Editing a minibinder against a phage protein

The starting design was a helical minibinder of 79 residues that rested its second and third helices, and the loop after them, against a phage protein. The target sequence may represent only one domain of that protein.

Target sequence: MAQVRKLNRILTIEECKIDDFLEMGYDLIDETGKVVRYGKSLNVKDLIAENNILRSKVESLEEENKQLKEKNKLTKK

Starting design: SDANLSPAARAFVRRNRAFYRRLLNMSGEDAMDALEDFLEENGVPDELHAELLMGPSGRAPKSGAAFLRNIRDSLRAAQ

Structure prediction before any mutation:
């Protein structure tokens, strides 16, 4: 039996099905969750959406970090 | 024999015939995502989950159109 993962879905499958699942975009993982073989590229729409979400998060954290640094400069003497 | 579904898979498709017919009205990519979500929501065993994704052919669809063909074949096999 082998484990394959796509997004949050993890399936335990027969080893003879590994290549078919890789073609459907699943990754082959070991029992610690490390990727052993990467599957076919994910759907472009899904990648764009994830990229946009991550980019927004980075921008928000960078702004928060900047504000925290400015606050530290202005703290009591 | 040719491509076929296990008895459990045929029963699942028969039980959910209306949902399967709705998949045929979607793009193949949307239908695949919808089926994956539906199988997860129904808590099907992993072997059945894998079988239902591949359909009677037992092979990965290479396109959205091929996936929709698998859905039609699953409905046929489950009659």
């Amino acid at each position: 039996m082998a484990q394959v993962r796509k997004l949050n879905r993890i399936l335990t499958i027969e080893e003879c099905k590994i290549d078919d699942f890789l073609e459907m975009g699943y990754d082959l993982i070991d029992e610690t969750g490390k990727v052993v073989r990467y599957g076919k590229s994910l759907n472009v729409k899904d990648l764009i959406a994830e990229n946009n979400i991550l980019r927004s998060k980075v921008e928000s954290l960078e702004e928060e970090n900047k504000q925290l640094k400015e606050k530290n400069k202005l703290t009591k003497k | 024999s040719d491509a076929n579904l296990s008895p459990a898979a045929r029963a699942f498709v028969r039980r959910n015939r209306a949902f399967y017919r709705r998949l045929l009205n979607m793009s193949g990519e949307d239908a695949m995502d919808a089926l994956e979500d539906f199988l997860e929501e129904n808590g099907v065993p992993d072997e059945l989950h894998a079988e239902l994704l591949m359909g009677p052919s037992g092979r990965a669809p290479k396109s959205g159109a091929a996936f929709l063909r698998n859905i039609r074949d699953s409905l046929r096999a489950a009659q």

In helix 2, the binder's E36, D37 and E40 formed salt bridges with target R9, and E36 also paired with target K6 and hydrogen-bonded to target Y26. In helix 3, D46 and H49 lay against target L11, with D46 hydrogen-bonding to the backbone of target T12. Binder A50 touched target F21, and M54 covered the target's D20, F21 and M24. The binder's loop, from R59 to P61, met target D20 and M24.

All structures and outcomes here were computed, and no statement about binding was tested by experiment. Each round changed the best design so far, called the baseline, and was judged against it.

Round 1 made the edit M32→L in helix 2, and predicted binding stayed about the same. The methionine only grazed target K6, as did the leucine. One nonpolar side chain had replaced another with little effect on the interface, and the starting design remained the baseline.

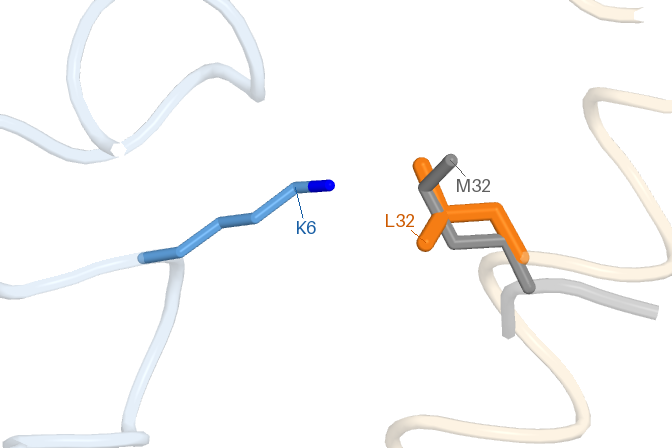
M32→L near target K6, with the old side chain in gray, the new one in orange and the target in blue. Each close-up shows one of several predicted models, with close polar atoms joined by dashes; the discussion ignores those that don't recur across predictions.

Round 2 tried A60→H in the loop and came out behind in the prediction. The alanine had nestled against target D20 and M24 while its backbone hydrogen-bonded to D20. With histidine, the binder could not be placed reliably on the target. A backbone that approaches so closely may leave too little room for a ring. A60 was retained.

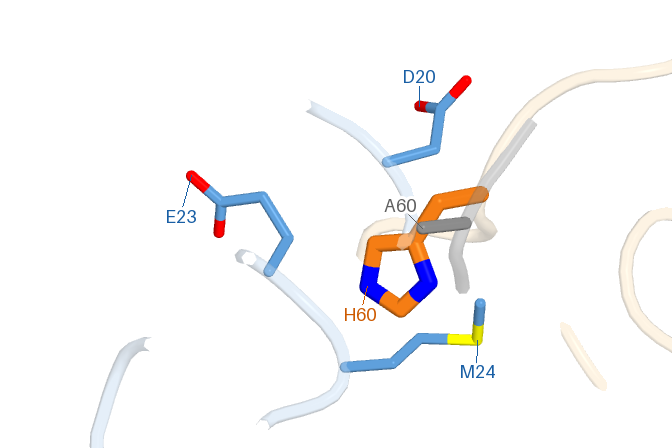
A60→H beside target D20, E23 and M24.

Round 3 combined M54→V, R59→K and K62→T, for a predicted loss. In the baseline, M54 lay across target D20, F21 and M24, R59 formed a salt bridge with target D20, and K62 brushed target E23. The variant had no dependable modelled position. Each edit shortened a side chain facing the same target helix, so lost reach is a plausible cause, though none of the three could be singled out. All were dropped.

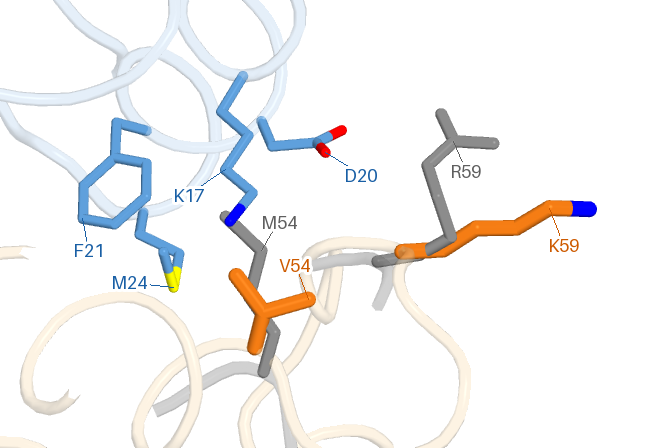
M54→V and R59→K with target K17, D20, F21 and M24.

In round 4, E29→Y, E40→Q and E47→D were together predicted to strengthen binding. Binder E29 had lacked a steady partner, whereas the tyrosine settled against target L42. Q40 gave up the salt bridge to target R9 and only skimmed the target's N8 and R9. Binder E47 had been close to target E14, a like charge, and the shorter aspartate made no lasting contact. Nearby, D46 stopped packing against target T12.

A new hydrophobic contact and less charge repulsion could both have helped, but their shares could not be separated. All three edits entered the baseline.

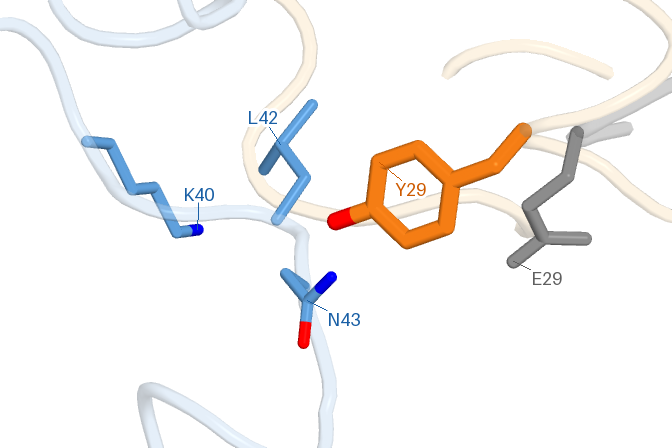
E29→Y with target K40, L42 and N43.

Round 5 introduced E36→W and brought a large predicted loss. From helix 2, the glutamate had formed salt bridges with target K6 and R9 and a hydrogen bond with target Y26. The tryptophan variant found no convincing place on the target. A bulky, neutral ring probably could not stand in for a carboxylate among these polar groups, and the edit was discarded.

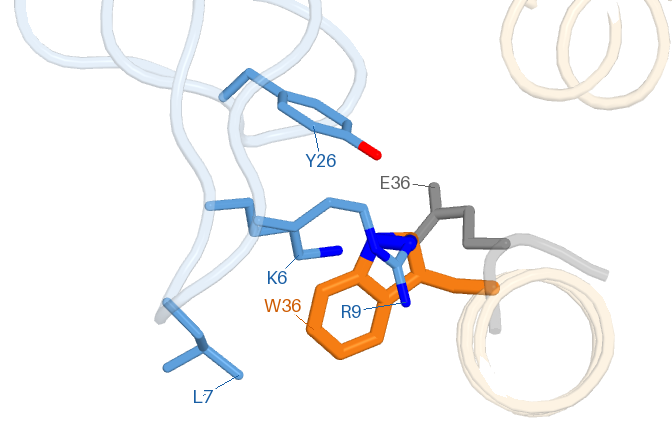
E36→W among target K6, L7, R9 and Y26.

With Y29→W, round 6 finished roughly level with the baseline in the prediction. Tryptophan leaned on target L42 just as tyrosine had. Either aromatic ring seemed able to cover the leucine, with no evident benefit from the larger one, so Y29 stayed.

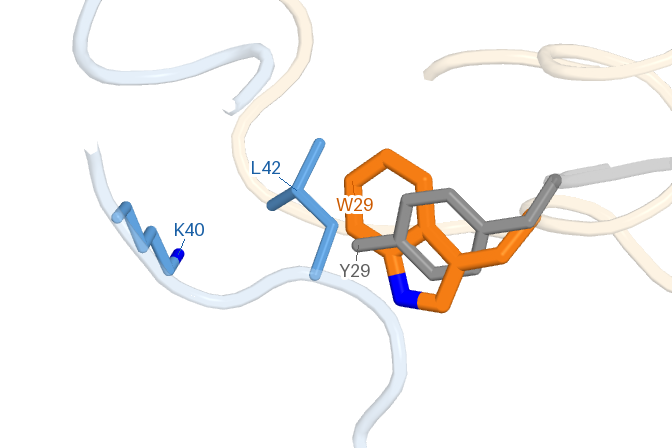
Y29→W next to target K40 and L42.

Round 7 made the single edit M54→L in helix 3, and the predicted gain was large. Leucine kept the contacts with target F21 and M24, and it packed against target K17 where methionine had touched target D20.

The two side chains are similar in volume, but leucine is branched and has fewer rotatable bonds. It may have fitted this hydrophobic patch more snugly while giving up less freedom of motion. The long hydrocarbon stem of a lysine such as K17 can also extend such a patch. L54 was carried forward.

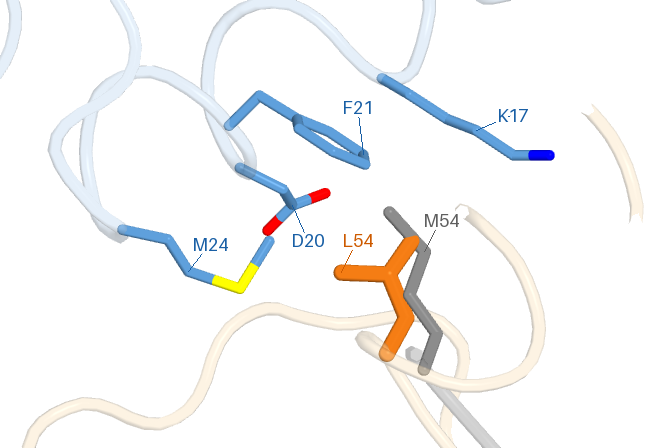
M54→L with target K17, D20, F21 and M24.

Round 8 tested H49→Q, also in helix 3, and came out ahead in the prediction. Both residues rested on target L11. Elsewhere, binder Q40 began to pack against target R9, and A60 lost its contact with target M24. These small shifts did not clearly explain the gain. Q49 joined the baseline.

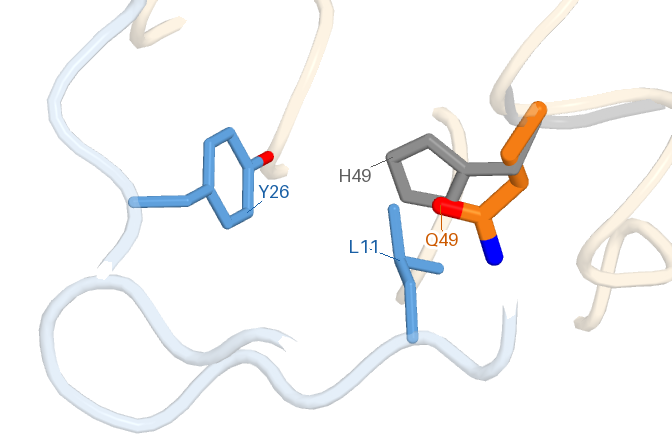
H49→Q near target L11 and Y26.

Round 9 brought together E36→D, Q49→V and L54→V, which were predicted to weaken binding greatly. The replaced residues had spanned the site, with E36 at target K6, R9 and Y26, Q49 at target L11, and L54 at target K17, F21 and M24. No trustworthy complex emerged for the variant. All three new side chains were shorter, and valine, which branches next to the backbone, is also less favorable in a helix. Any of these changes might have contributed, and none was kept.

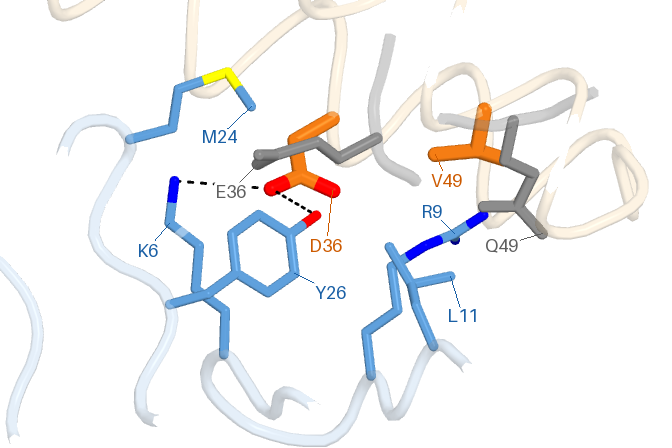
E36→D and Q49→V with target K6, R9, L11, M24 and Y26.

Round 10 took E36→D alone and gave a predicted loss. Aspartate preserved the salt bridge and packing with target R9 and the hydrogen bond to target Y26. However, it lost target K6 altogether and no longer packed against Y26. Since the charge was unchanged, the extra methylene group of glutamate appeared to matter for reaching both basic residues. The loss was smaller than in round 9, suggesting that one or both valines had added to the damage there. E36 remained.

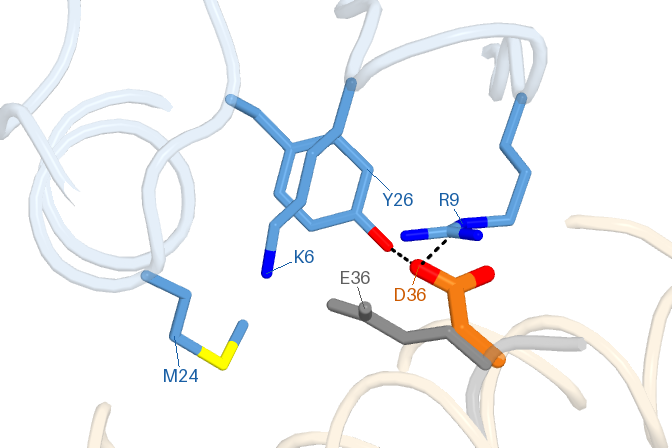
E36→D with target K6, R9, M24 and Y26.

In round 11, a variant carrying E36→I, L53→A and L54→I fell far behind in the prediction. Its position on the target was too uncertain for new contacts to be read. Isoleucine at 36 had no charge to offer target K6 and R9. Alanine removed most of the side chain with which L53 had covered target F21 and M24, and isoleucine at 54 presented a different shape to the same patch. Both the polar and hydrophobic regions may have suffered, and the baseline stood.

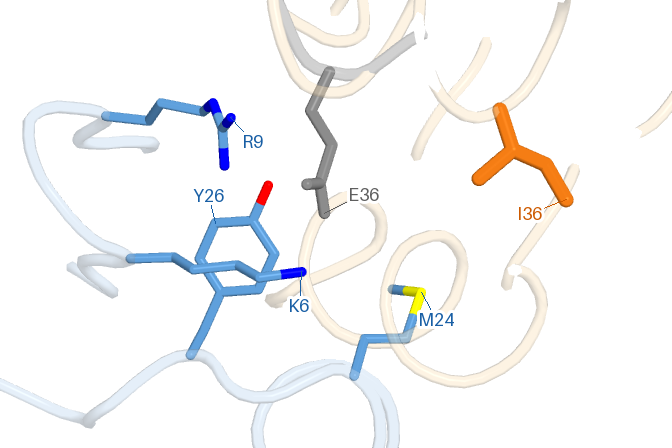
E36→I, with the variant laid onto the baseline's pose, near target K6, R9, M24 and Y26.

Round 12 applied Y29→H, D46→P and K62→R, and the result was a large predicted loss. Histidine scarcely reached target L42, on which tyrosine had rested. Proline still touched target L11 but lacked the aspartate's hydrogen bond to the backbone of target T12. K62 had by now been lying against target E23, whereas arginine found no steady partner.

The changes spread beyond the edited sites. Binder M32 lost its packing with target M24, D33 its salt bridge with target R9, and E36 its packing with target Y26. A new backbone hydrogen bond from G58 to target K17 and renewed contact between A60 and target M24 apparently did not compensate. The pattern suggested that the binder had shifted, without showing which edit was responsible. The variant was set aside.

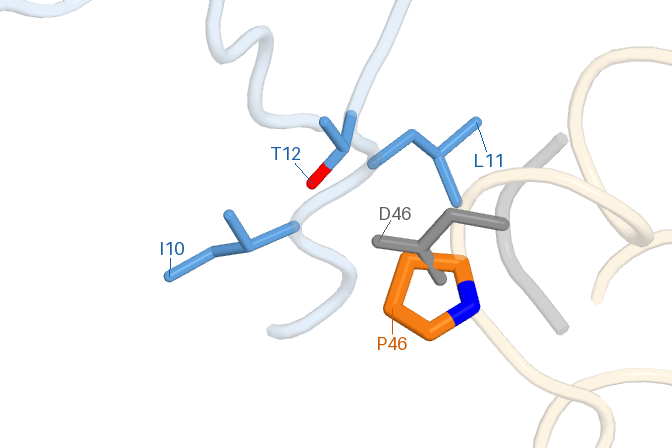
D46→P alongside target I10, L11 and T12.

Round 13 grouped Y20→F, M32→Q and Q40→E, and binding was predicted to weaken. Binder position 20, in helix 1, had no regular contact with the target in either form. Q32 exchanged methionine's packing against target M24 for a hydrogen bond to its backbone. E40 recovered its original salt bridge with target R9, and Q49 gained a hydrogen bond to that arginine, but the binder's D33, E36 and D37 all lost their salt bridges to it.

One arginine can serve only so many carboxylates, so E40 may have competed with its neighbors. The lost packing at position 32 was another possible cause. None of the edits was adopted.

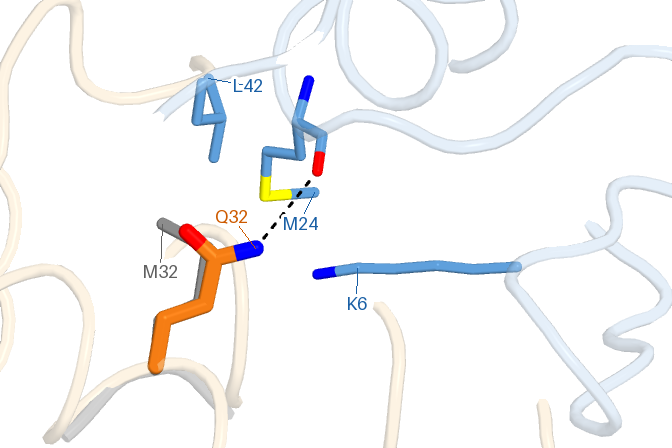
M32→Q with target K6, M24 and L42.

The edit in round 14, A65→E, left the prediction essentially unchanged. This position lay in helix 4, and neither alanine nor glutamate made steady contact with the target. The added charge seemed to have nothing to act on across the interface, and A65 was kept.

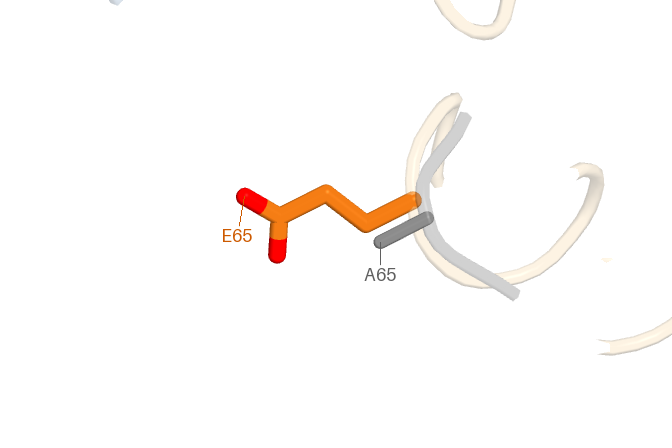
A65→E, with no target residue close enough to be drawn.

Round 15 tried D33→E in helix 2, with neither a clear gain nor a clear loss predicted. Aspartate had formed a salt bridge with target R9, while the longer glutamate made only glancing contact. That bridge appeared dispensable, perhaps because binder E36 and D37 already paired with the same arginine. The baseline kept D33.

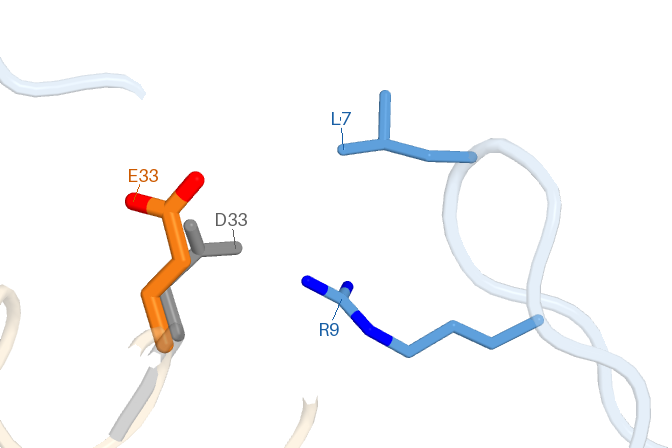
D33→E near target L7 and R9.

In round 16, L53→W was predicted to weaken binding sharply. The leucine had sat against target F21 and M24, and with tryptophan the binder had no well-defined placement. Both residues are hydrophobic, so size and shape were the likelier problem, with the large ring perhaps holding helix 3 away from the target. L53 stayed.

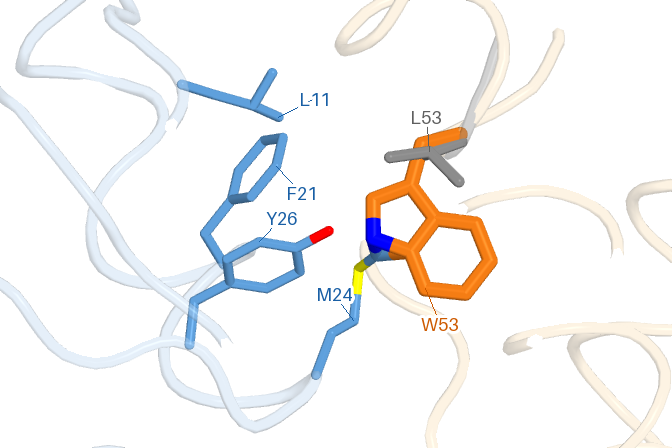
L53→W among target L11, F21, M24 and Y26.

Round 17 combined E36→Y, L53→F and L54→S and came out far behind in the prediction. The complex could not be modelled with confidence. Tyrosine removed the charge that had paired with target K6 and R9. At the target's F21 and M24, one leucine gave way to a bulkier ring and the other to a small polar group. The result agreed with the single edits tried at 36 and 53, although it isolated none of these three. The baseline was unchanged.

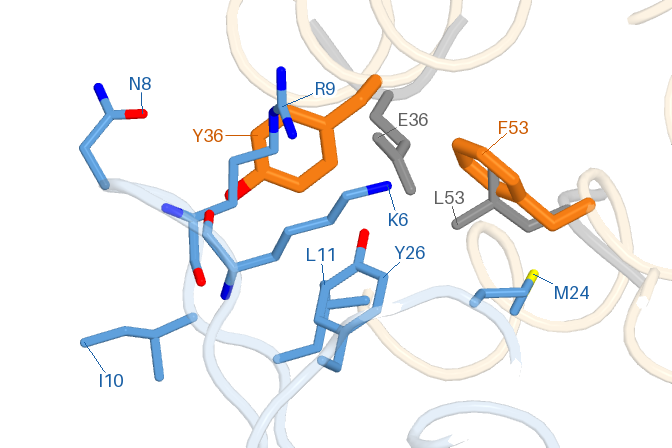
E36→Y and L53→F, with the variant laid onto the baseline's pose, near target K6, R9, L11, M24 and Y26.

Round 18 made the edit E36→Q and produced a predicted loss. Glutamine, nearly the same size as glutamate, still packed against target R9 and Y26. The salt bridges with target K6 and R9 became hydrogen bonds, however, and both the hydrogen bond to Y26 and the packing against K6 disappeared. Aspartate had kept the charge without the length, and glutamine kept the length without the charge. Both fell short, implying that the position needed the two together, and E36 was retained.

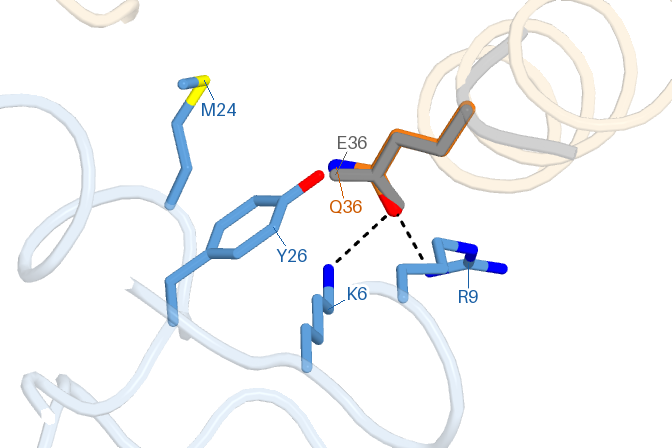
E36→Q with target K6, R9, M24 and Y26.

The best design overall was the baseline established in round 8, carrying E29→Y, E40→Q, E47→D, H49→Q and M54→L. It came out far ahead of the starting design in the prediction, and its interface was modelled with confidence.

Final design: SDANLSPAARAFVRRNRAFYRRLLNMSGYDAMDALEDFLQENGVPDDLQAELLLGPSGRAPKSGAAFLRNIRDSLRAAQ

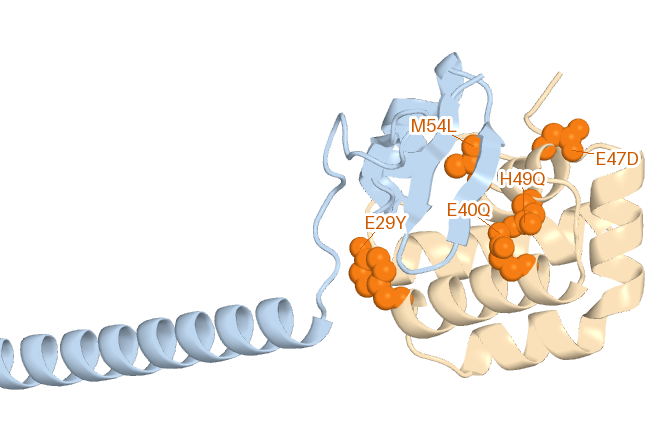
The whole final complex, with the target in pale blue, the binder in pale orange and the side chains that differ from the start as orange spheres.

Against this target, the predictions favored a binder that held two regions at once. The polar cluster of target K6, R9 and Y26 was best served by glutamate at binder position 36, flanked by acidic residues at 33 and 37. The hydrophobic patch around target F21 and M24 was best served by leucines at binder positions 53 and 54, with L54 giving the largest predicted gain of any single edit. Glutamine was preferred to histidine at 49, against target L11. The best design also placed an aromatic ring at 29 against target L42, where tyrosine and tryptophan did about equally well, and kept D46 at the backbone of target T12 and R59 and a small A60 at target D20.

The predictions argued against shortening, neutralizing or enlarging binder E36, and against tryptophan at 53 or histidine at 60. Valine, isoleucine or serine at 54, proline at 46 and a return to glutamate at 40 were suspect as well, though each was tried only alongside other edits. Extra bulk and extra charge brought no predicted benefit in themselves, and the favored side chains were those whose length, shape and charge matched the part of the target they faced.